Shaping a minibinder against a DUF2267 domain-containing protein

The target was a DUF2267 domain-containing protein from Alphaproteobacteria: MRQDSRMQELIDRIVTASGLSPEKAEKGLGIMLNLIQTQGNQNKVQELFDKLPGAAELARAQGGDGAGKGGGGLLGMLAGGMMGGPLAAISKLSAAGLSMDQIKALGTTTLDYAKEKAGAPLVKEVAGSIPGLSGYV

The starting design was a two-helix minibinder of 67 residues: NSKEEEIEELEEELRILENALDFAEIMLEEAREKGNEEEEEKAEFIVAKLEKAIKIAEKAYRKVKNQ

Co-folded model of the target and the binder:
Amino acid sequence: MRQDSRMQELIDRIVTASGLSPEKAEKGLGIMLNLIQTQGNQNKVQELFDKLPGAAELARAQGGDGAGKGGGGLLGMLAGGMMGGPLAAISKLSAAGLSMDQIKALGTTTLDYAKEKAGAPLVKEVAGSIPGLSGYV
Amino acid sequence: NSKEEEIEELEEELRILENALDFAEIMLEEAREKGNEEEEEKAEFIVAKLEKAIKIAEKAYRKVKNQ
């Protein structure tokens, strides 16, 4: 179905768990993976992404597009200076049309999948210090 | 922009701000549970700013919708 089948299983799980369209699920997944890649424990991030083929490409697709919409000035200032990347990710996900319930389903499903592929200890080490995600690892 | 477009833009802004507030409250609760005073102060500041921004956006939304 999709060109990049390496992440298709996870995208399908997100669609099922959240009710998102496949397109929103893929975009949301990229935003979530970018959050983990940029804000996770940098000593182990590469090891995690080595276990998730295709994830780094999806993360990079969302890495440069943080500004310019929906409360963007205030949220951009707050995200850049304080709770950092997690608030920016929430802003991007919300601008893509996700509700908070859908964002939670996306996060839970993504982290559970990562634990299946890379083991819970590695996922906890990478993502356990990201504000808002520590309860899910 | 038409009135309908302006309403849609304000509804989107409110959705973004309300999701951000919900998330900021989660971060605040996490900081309190961990006893992390620095993160608690940051999250409280963010919550306060978002509450104010939401009130402003709600006022603008009601004004446009009632025209």

All structures and binding effects here were computed rather than measured, and the predictions may be mistaken.

Every residue mentioned with a number above 67 is the target's, and the rest are the binder's. At the outset, the binder's first helix placed R15, I16 and N19 around target S94, laid F23 against P86, L87 and I90, and reached a loop at G132 with E30. From the second helix, I46 rested on target L78, M82, M83 and L87.

Step 1. The predicted effect of R15K with N19D, judged against the starting design, was a reduction in binding. On the first helix, R15 had hydrogen-bonded to the backbone of target S94; lysine kept that bond and added the S94 side chain and L98 backbone. D19 held on to S94 and M100 but gave up the L98 bond, plausibly because aspartate lacks asparagine's donor group. D22 and F23 also lost target M100, which may have outweighed the new bonds. Neither mutation was kept.

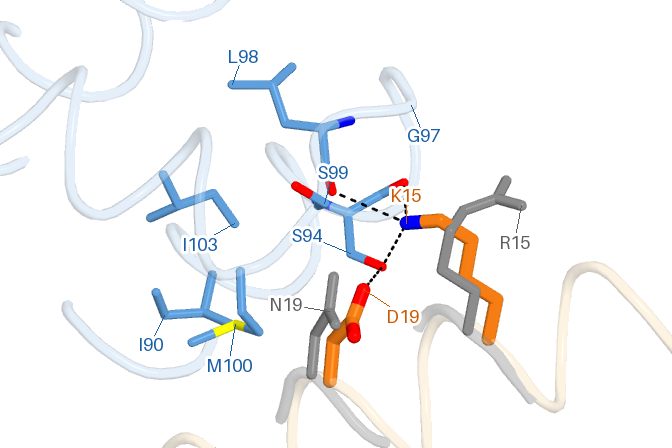
R15K and N19D near target S94, L98 and M100, with old side chains gray, new ones orange and target residues blue. These views use one predicted model apiece and draw its polar contacts as dashes; the discussion ignores those that don't recur across predictions.

Step 2. The D22E, E39Q variant showed improved predicted binding. D22 had only leaned on target M100, whereas glutamate, one carbon longer, also reached a salt bridge with K104. On the second helix, E39 had grazed target M83, and the neutral glutamine settled against it, probably an easier neighbor for a greasy methionine. Either mutation could have supplied the gain, and both entered the running best.

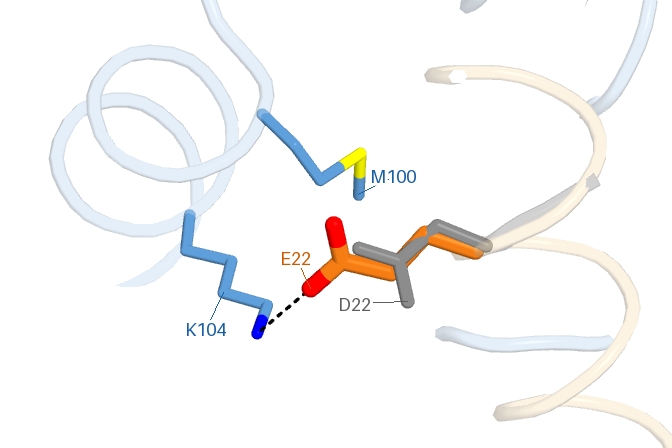
D22E beside target M100 and K104.

Step 3. When E12L, R15K and N19D were applied to the running best, predicted binding went up. E12 by now only brushed target A95, and leucine made no lasting contact. K15 turned a faint touch on target S94 into hydrogen bonds with S94 and L98, while D19 again surrendered its L98 bond. The same pair had lost ground in step 1, so its value apparently depended on E12L, the step 2 mutations, or both. All three were carried forward.

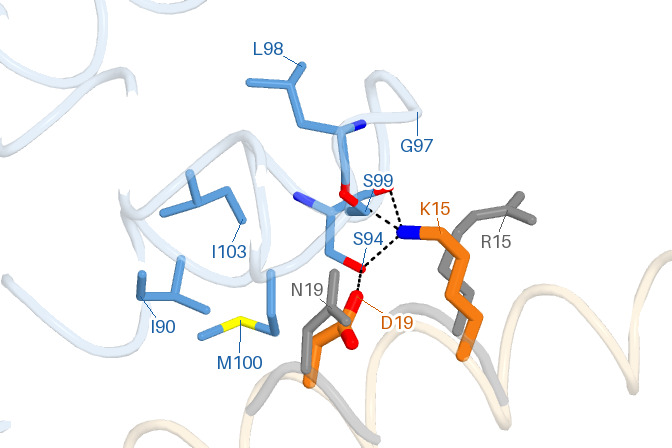
R15K and N19D with target S94, G97, L98 and M100.

Step 4. According to the structural model, E22M, E30Y, K42Y and K49F together sharply decreased binding. E22 had paired with target K104, E30 had hydrogen-bonded to G132 and S134, and the second-helix lysines had lain against L74, M82 and M83. Four charged residues became neutral ones, three of them aromatic. No reliable bound arrangement emerged, so the damage could not be located, and the set was dropped.

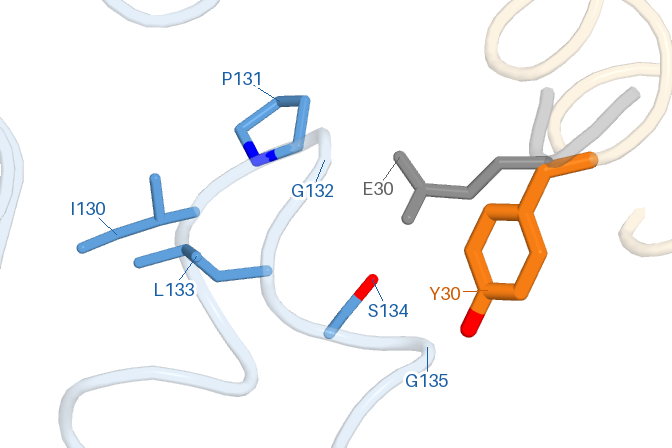
E30Y beside target P131, G132 and S134.

Step 5. The Q39Y, K42I mutant was expected to bind much less avidly than the running best. On the second helix, tyrosine extended Q39's contact with target M83 to M82 and P131, and isoleucine touched the same two methionines as K42. However, E30 lost its bond to the target S134 backbone. The ring may have disturbed the fit near that loop, though the contacts hardly explained so large a fall. Both were discarded.

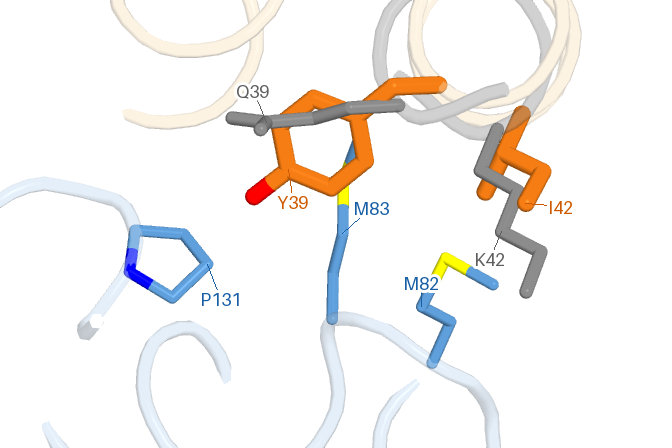
Q39Y and K42I with target M82, M83 and P131.

Step 6. With K15T, E22I and Q39Y made, the binder was predicted to bind far worse. Threonine, much shorter than lysine, lost the hydrogen bonds to target S94 and L98. Isoleucine stayed on M100 but had no charge to offer K104. Y39 again reached target M82, and E30 again lost the S134 backbone. Extra hydrophobic contact seemed a poor trade for these polar bonds, and the running best stood.

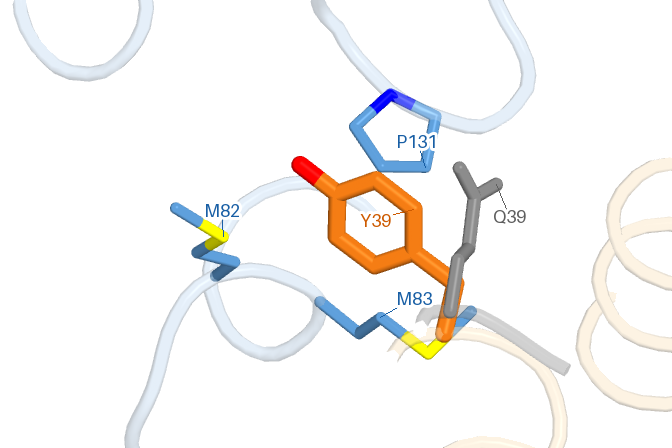
Q39Y near target M82, M83 and P131.

Step 7. The computed effect of I16F, E30D, I46T and L50Y was a large reduction in binding. I16 had fitted against target S91, S94 and A95, E30 had bonded to G132 and S134, and I46 and L50 had covered L78. The mutations added two bulky rings, shortened the acid and made a hydrophobic position polar. Any could have hurt, but the model gave no trustworthy complex to inspect. None was retained.

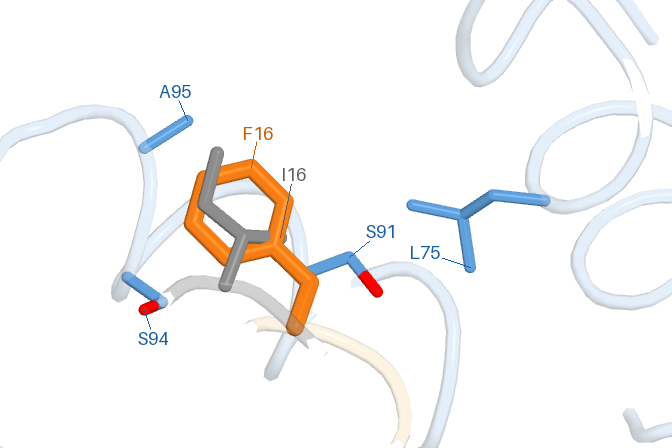
I16F among target L75, S91, S94 and A95.

Step 8. The I16Q, E30N variant showed greatly reduced predicted binding. Glutamine put a polar amide where isoleucine had nestled against target S91, S94 and A95. Asparagine offered less reach and no charge to the backbone of G132 and S134. With no dependable placement of the binder, both explanations remained conjecture, and the pair was set aside.

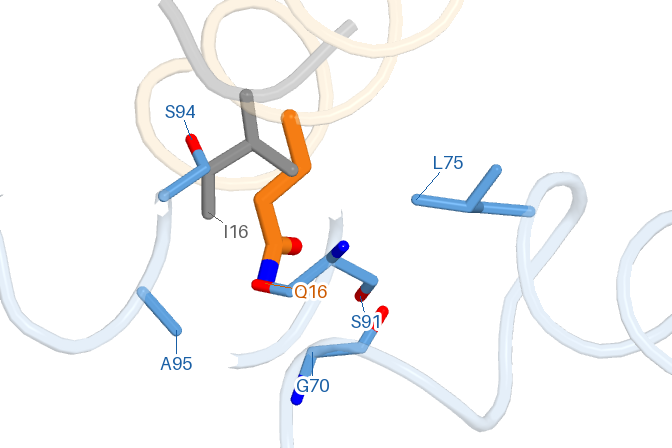
I16Q near target S91, S94 and A95.

Step 9. Once K15H and K42N were applied, predicted binding dropped steeply. Histidine still hydrogen-bonded to target S94 and lay against it, but missed the backbone of both S94 and L98, which lysine's flexible, charged tip had reached. On the second helix, the shorter asparagine kept target M83 and lost M82. Both long side chains may have been useful, and both lysines stayed.

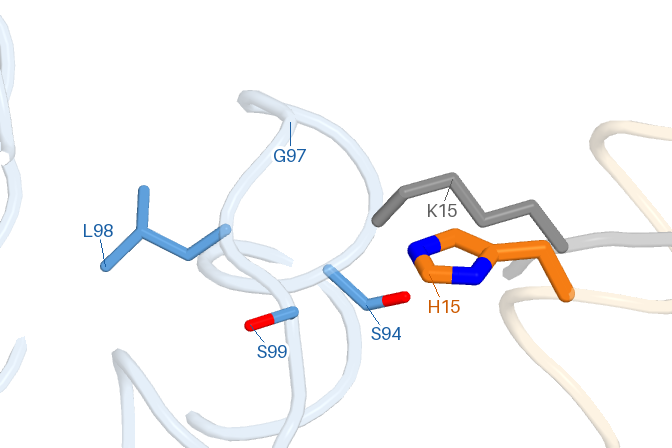
K15H beside target S94, G97 and L98.

Step 10. In the structural model, E30V with A43Y strongly decreased binding. Valine's side chain cannot hydrogen-bond, and position 30 let go of target G132 and S134. A43 had sat against target M83, yet the much larger tyrosine only skimmed it, suggesting a lack of room. The E22 salt bridge, M27's contact with M83 and K34's bond to S134 also vanished. The running best was unchanged.

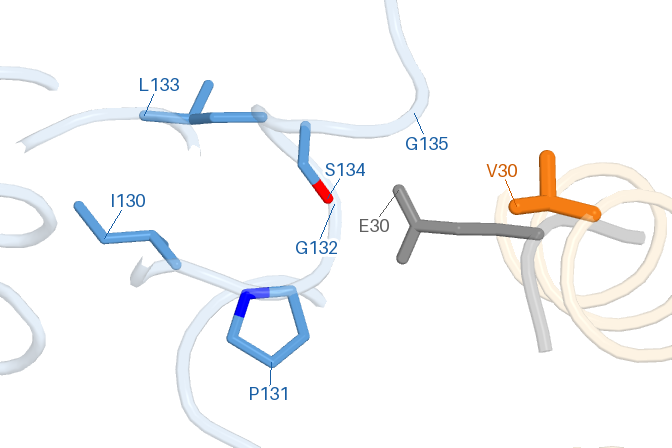
E30V beside the target stretch from I130 to G135.

Step 11. The N1Q, E6R, E18R, A60E mutant was expected to bind more avidly than the running best. Position 1 lay at the binder's tip, 6 and 18 on the first helix, and 60 on the second. None held a steady target contact before or after, so contacts did not explain the gain. The shift toward positive charge, or altered helix stability, may have contributed. All four joined the running best.

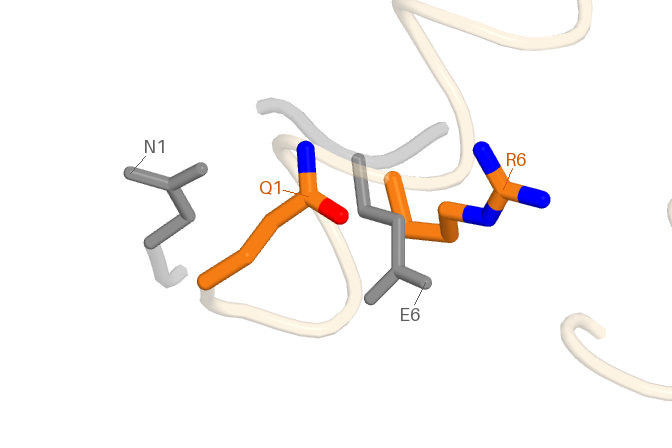
N1Q and E6R, with no target residue near enough to be drawn.

Step 12. If K15E and I16V were made, the model predicted, the binder would bind much worse. Glutamate reversed the charge at position 15 and could not donate hydrogen bonds to target S94 and L98, leaving only a faint touch on S94. Valine, one carbon smaller than isoleucine, kept target S91, S94 and A95 but lost G71. The missing bonds seemed the likelier cause, although the two were not separated. Neither was adopted.

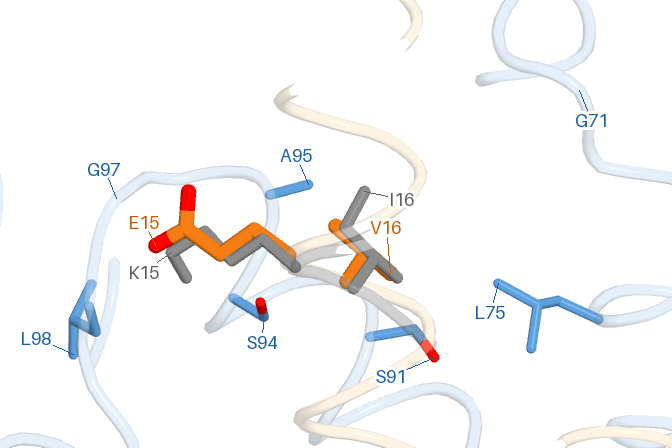
K15E and I16V with target G71, S91, S94, A95 and L98.

Step 13. The modelled effect of L17A, E30R and K42R was a severe reduction in binding. Alanine gave up L17's contact with target L75. Arginine at 30, a donor replacing an acceptor, lost G132 and S134 and merely brushed G135. R42 lost even lysine's light touch on target M82 and M83, and M27 and A43 also left M83. New contacts from I16 to L75 and A53 to L74 apparently could not compensate, and the set was rejected.

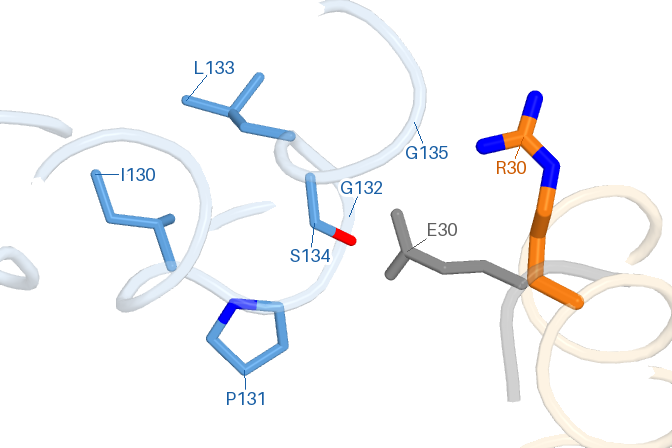
R30, from E30R, near target G132, S134 and G135.

Step 14. The I16S, E30Q, A53L variant showed far weaker predicted binding. Serine removed most of the hydrophobic bulk that had met target G71, S91, S94 and A95. Glutamine kept E30's length without its charge, and leucine enlarged a second-helix residue that had just grazed target L74. The model could not place this binder with confidence, leaving the cause open. None was carried forward.

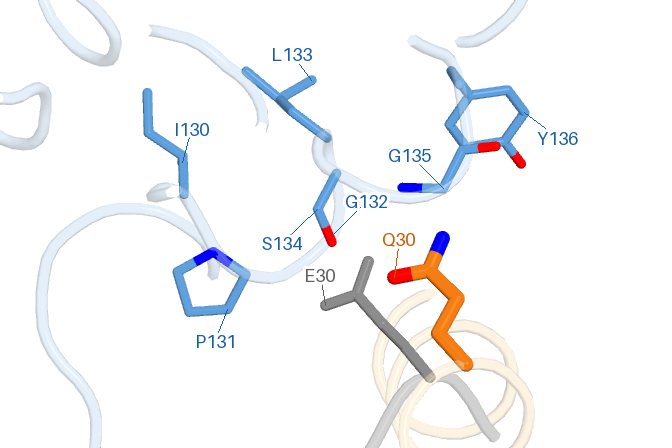
E30Q alongside target G132, S134 and Y136.

Step 15. When M27F, F45Q, L50I and A53G were applied, predicted binding went down. Phenylalanine added target M82 to M27's contacts with M83 and P131, and I50 touched L75 as well as L78. Q45 lost a slight contact with L78, while G53 still grazed L74, though glycine tends to weaken helices. E13 and L17 gained target G71, but E30 lost its bonds to the G132 backbone and S134 side chain, perhaps the greater cost. The running best remained.

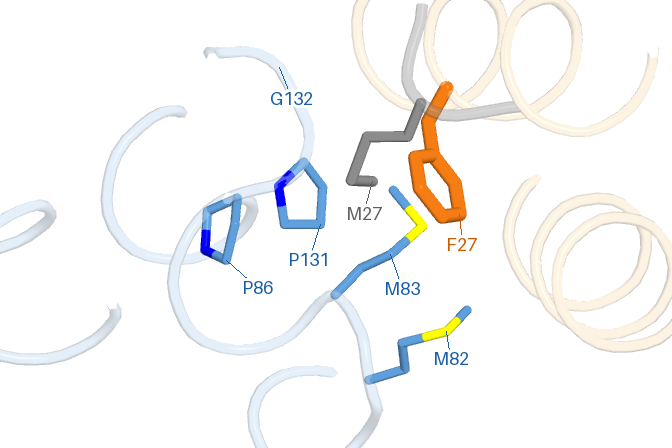
M27F with target M82, M83 and P131.

Step 16. According to the structural model, E22N with F23Y markedly decreased binding. Asparagine stayed on target M100 but lost the K104 salt bridge. Tyrosine kept F23's contacts with P86, L87 and I90, and traded G132 for a hydrogen bond to the P131 backbone. E30 then lost the same two bonds as in step 15, possibly because the added hydroxyl altered the fit against that loop. Both mutations were dropped.

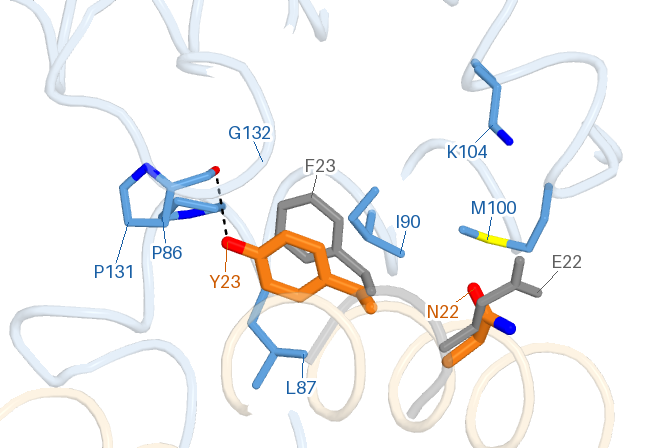
E22N and F23Y with target L87, I90, M100, K104 and P131.

The best design overall came from step 11 and carried N1Q, E6R, E12L, R15K, E18R, N19D, D22E, E39Q and A60E. It was predicted to bind far better than the start, with a confidently modelled interface.

Its sequence was: QSKEERIEELELELKILRDALEFAEIMLEEAREKGNEEQEEKAEFIVAKLEKAIKIAEKEYRKVKNQ

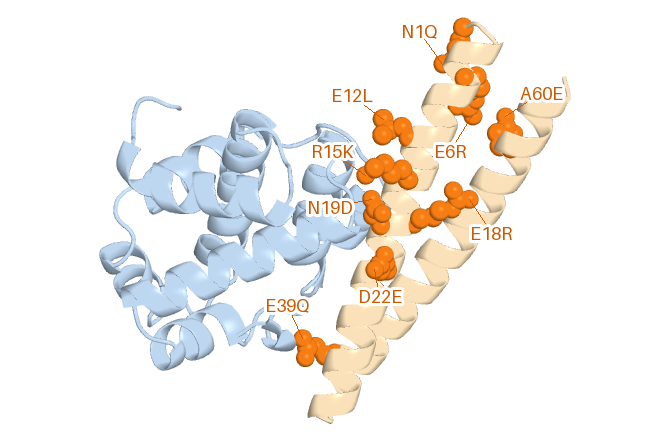
The whole final complex, with the target pale blue, the binder pale orange and side chains that differ from the start as orange spheres.

For this target, the predictions favored a hydrophobic center flanked by well-placed polar bonds, with the caution that no mutation was tested alone. In the center, binder F23 covered target P86, L87 and I90, while M27, Q39, A43 and I46 gathered around M83, and L17 and L50 met L75 and L78. Position 16 seemed to need isoleucine's size and greasiness against S91, S94 and A95.

On one flank, the predictions favored a long, positive donor at 15, lysine in the final setting, for target S94 and L98, with D19 beside it and glutamate at 22 to reach K104. On the other, they favored glutamate at 30 for G132 and S134, supported by K34; every variant replacing it fared far worse. They argued against shortening or reversing the charge of K15, removing the acid at 22, replacing K42, and adding aromatic bulk around M83, where extra contacts repeatedly came with lost hydrogen bonds at E30.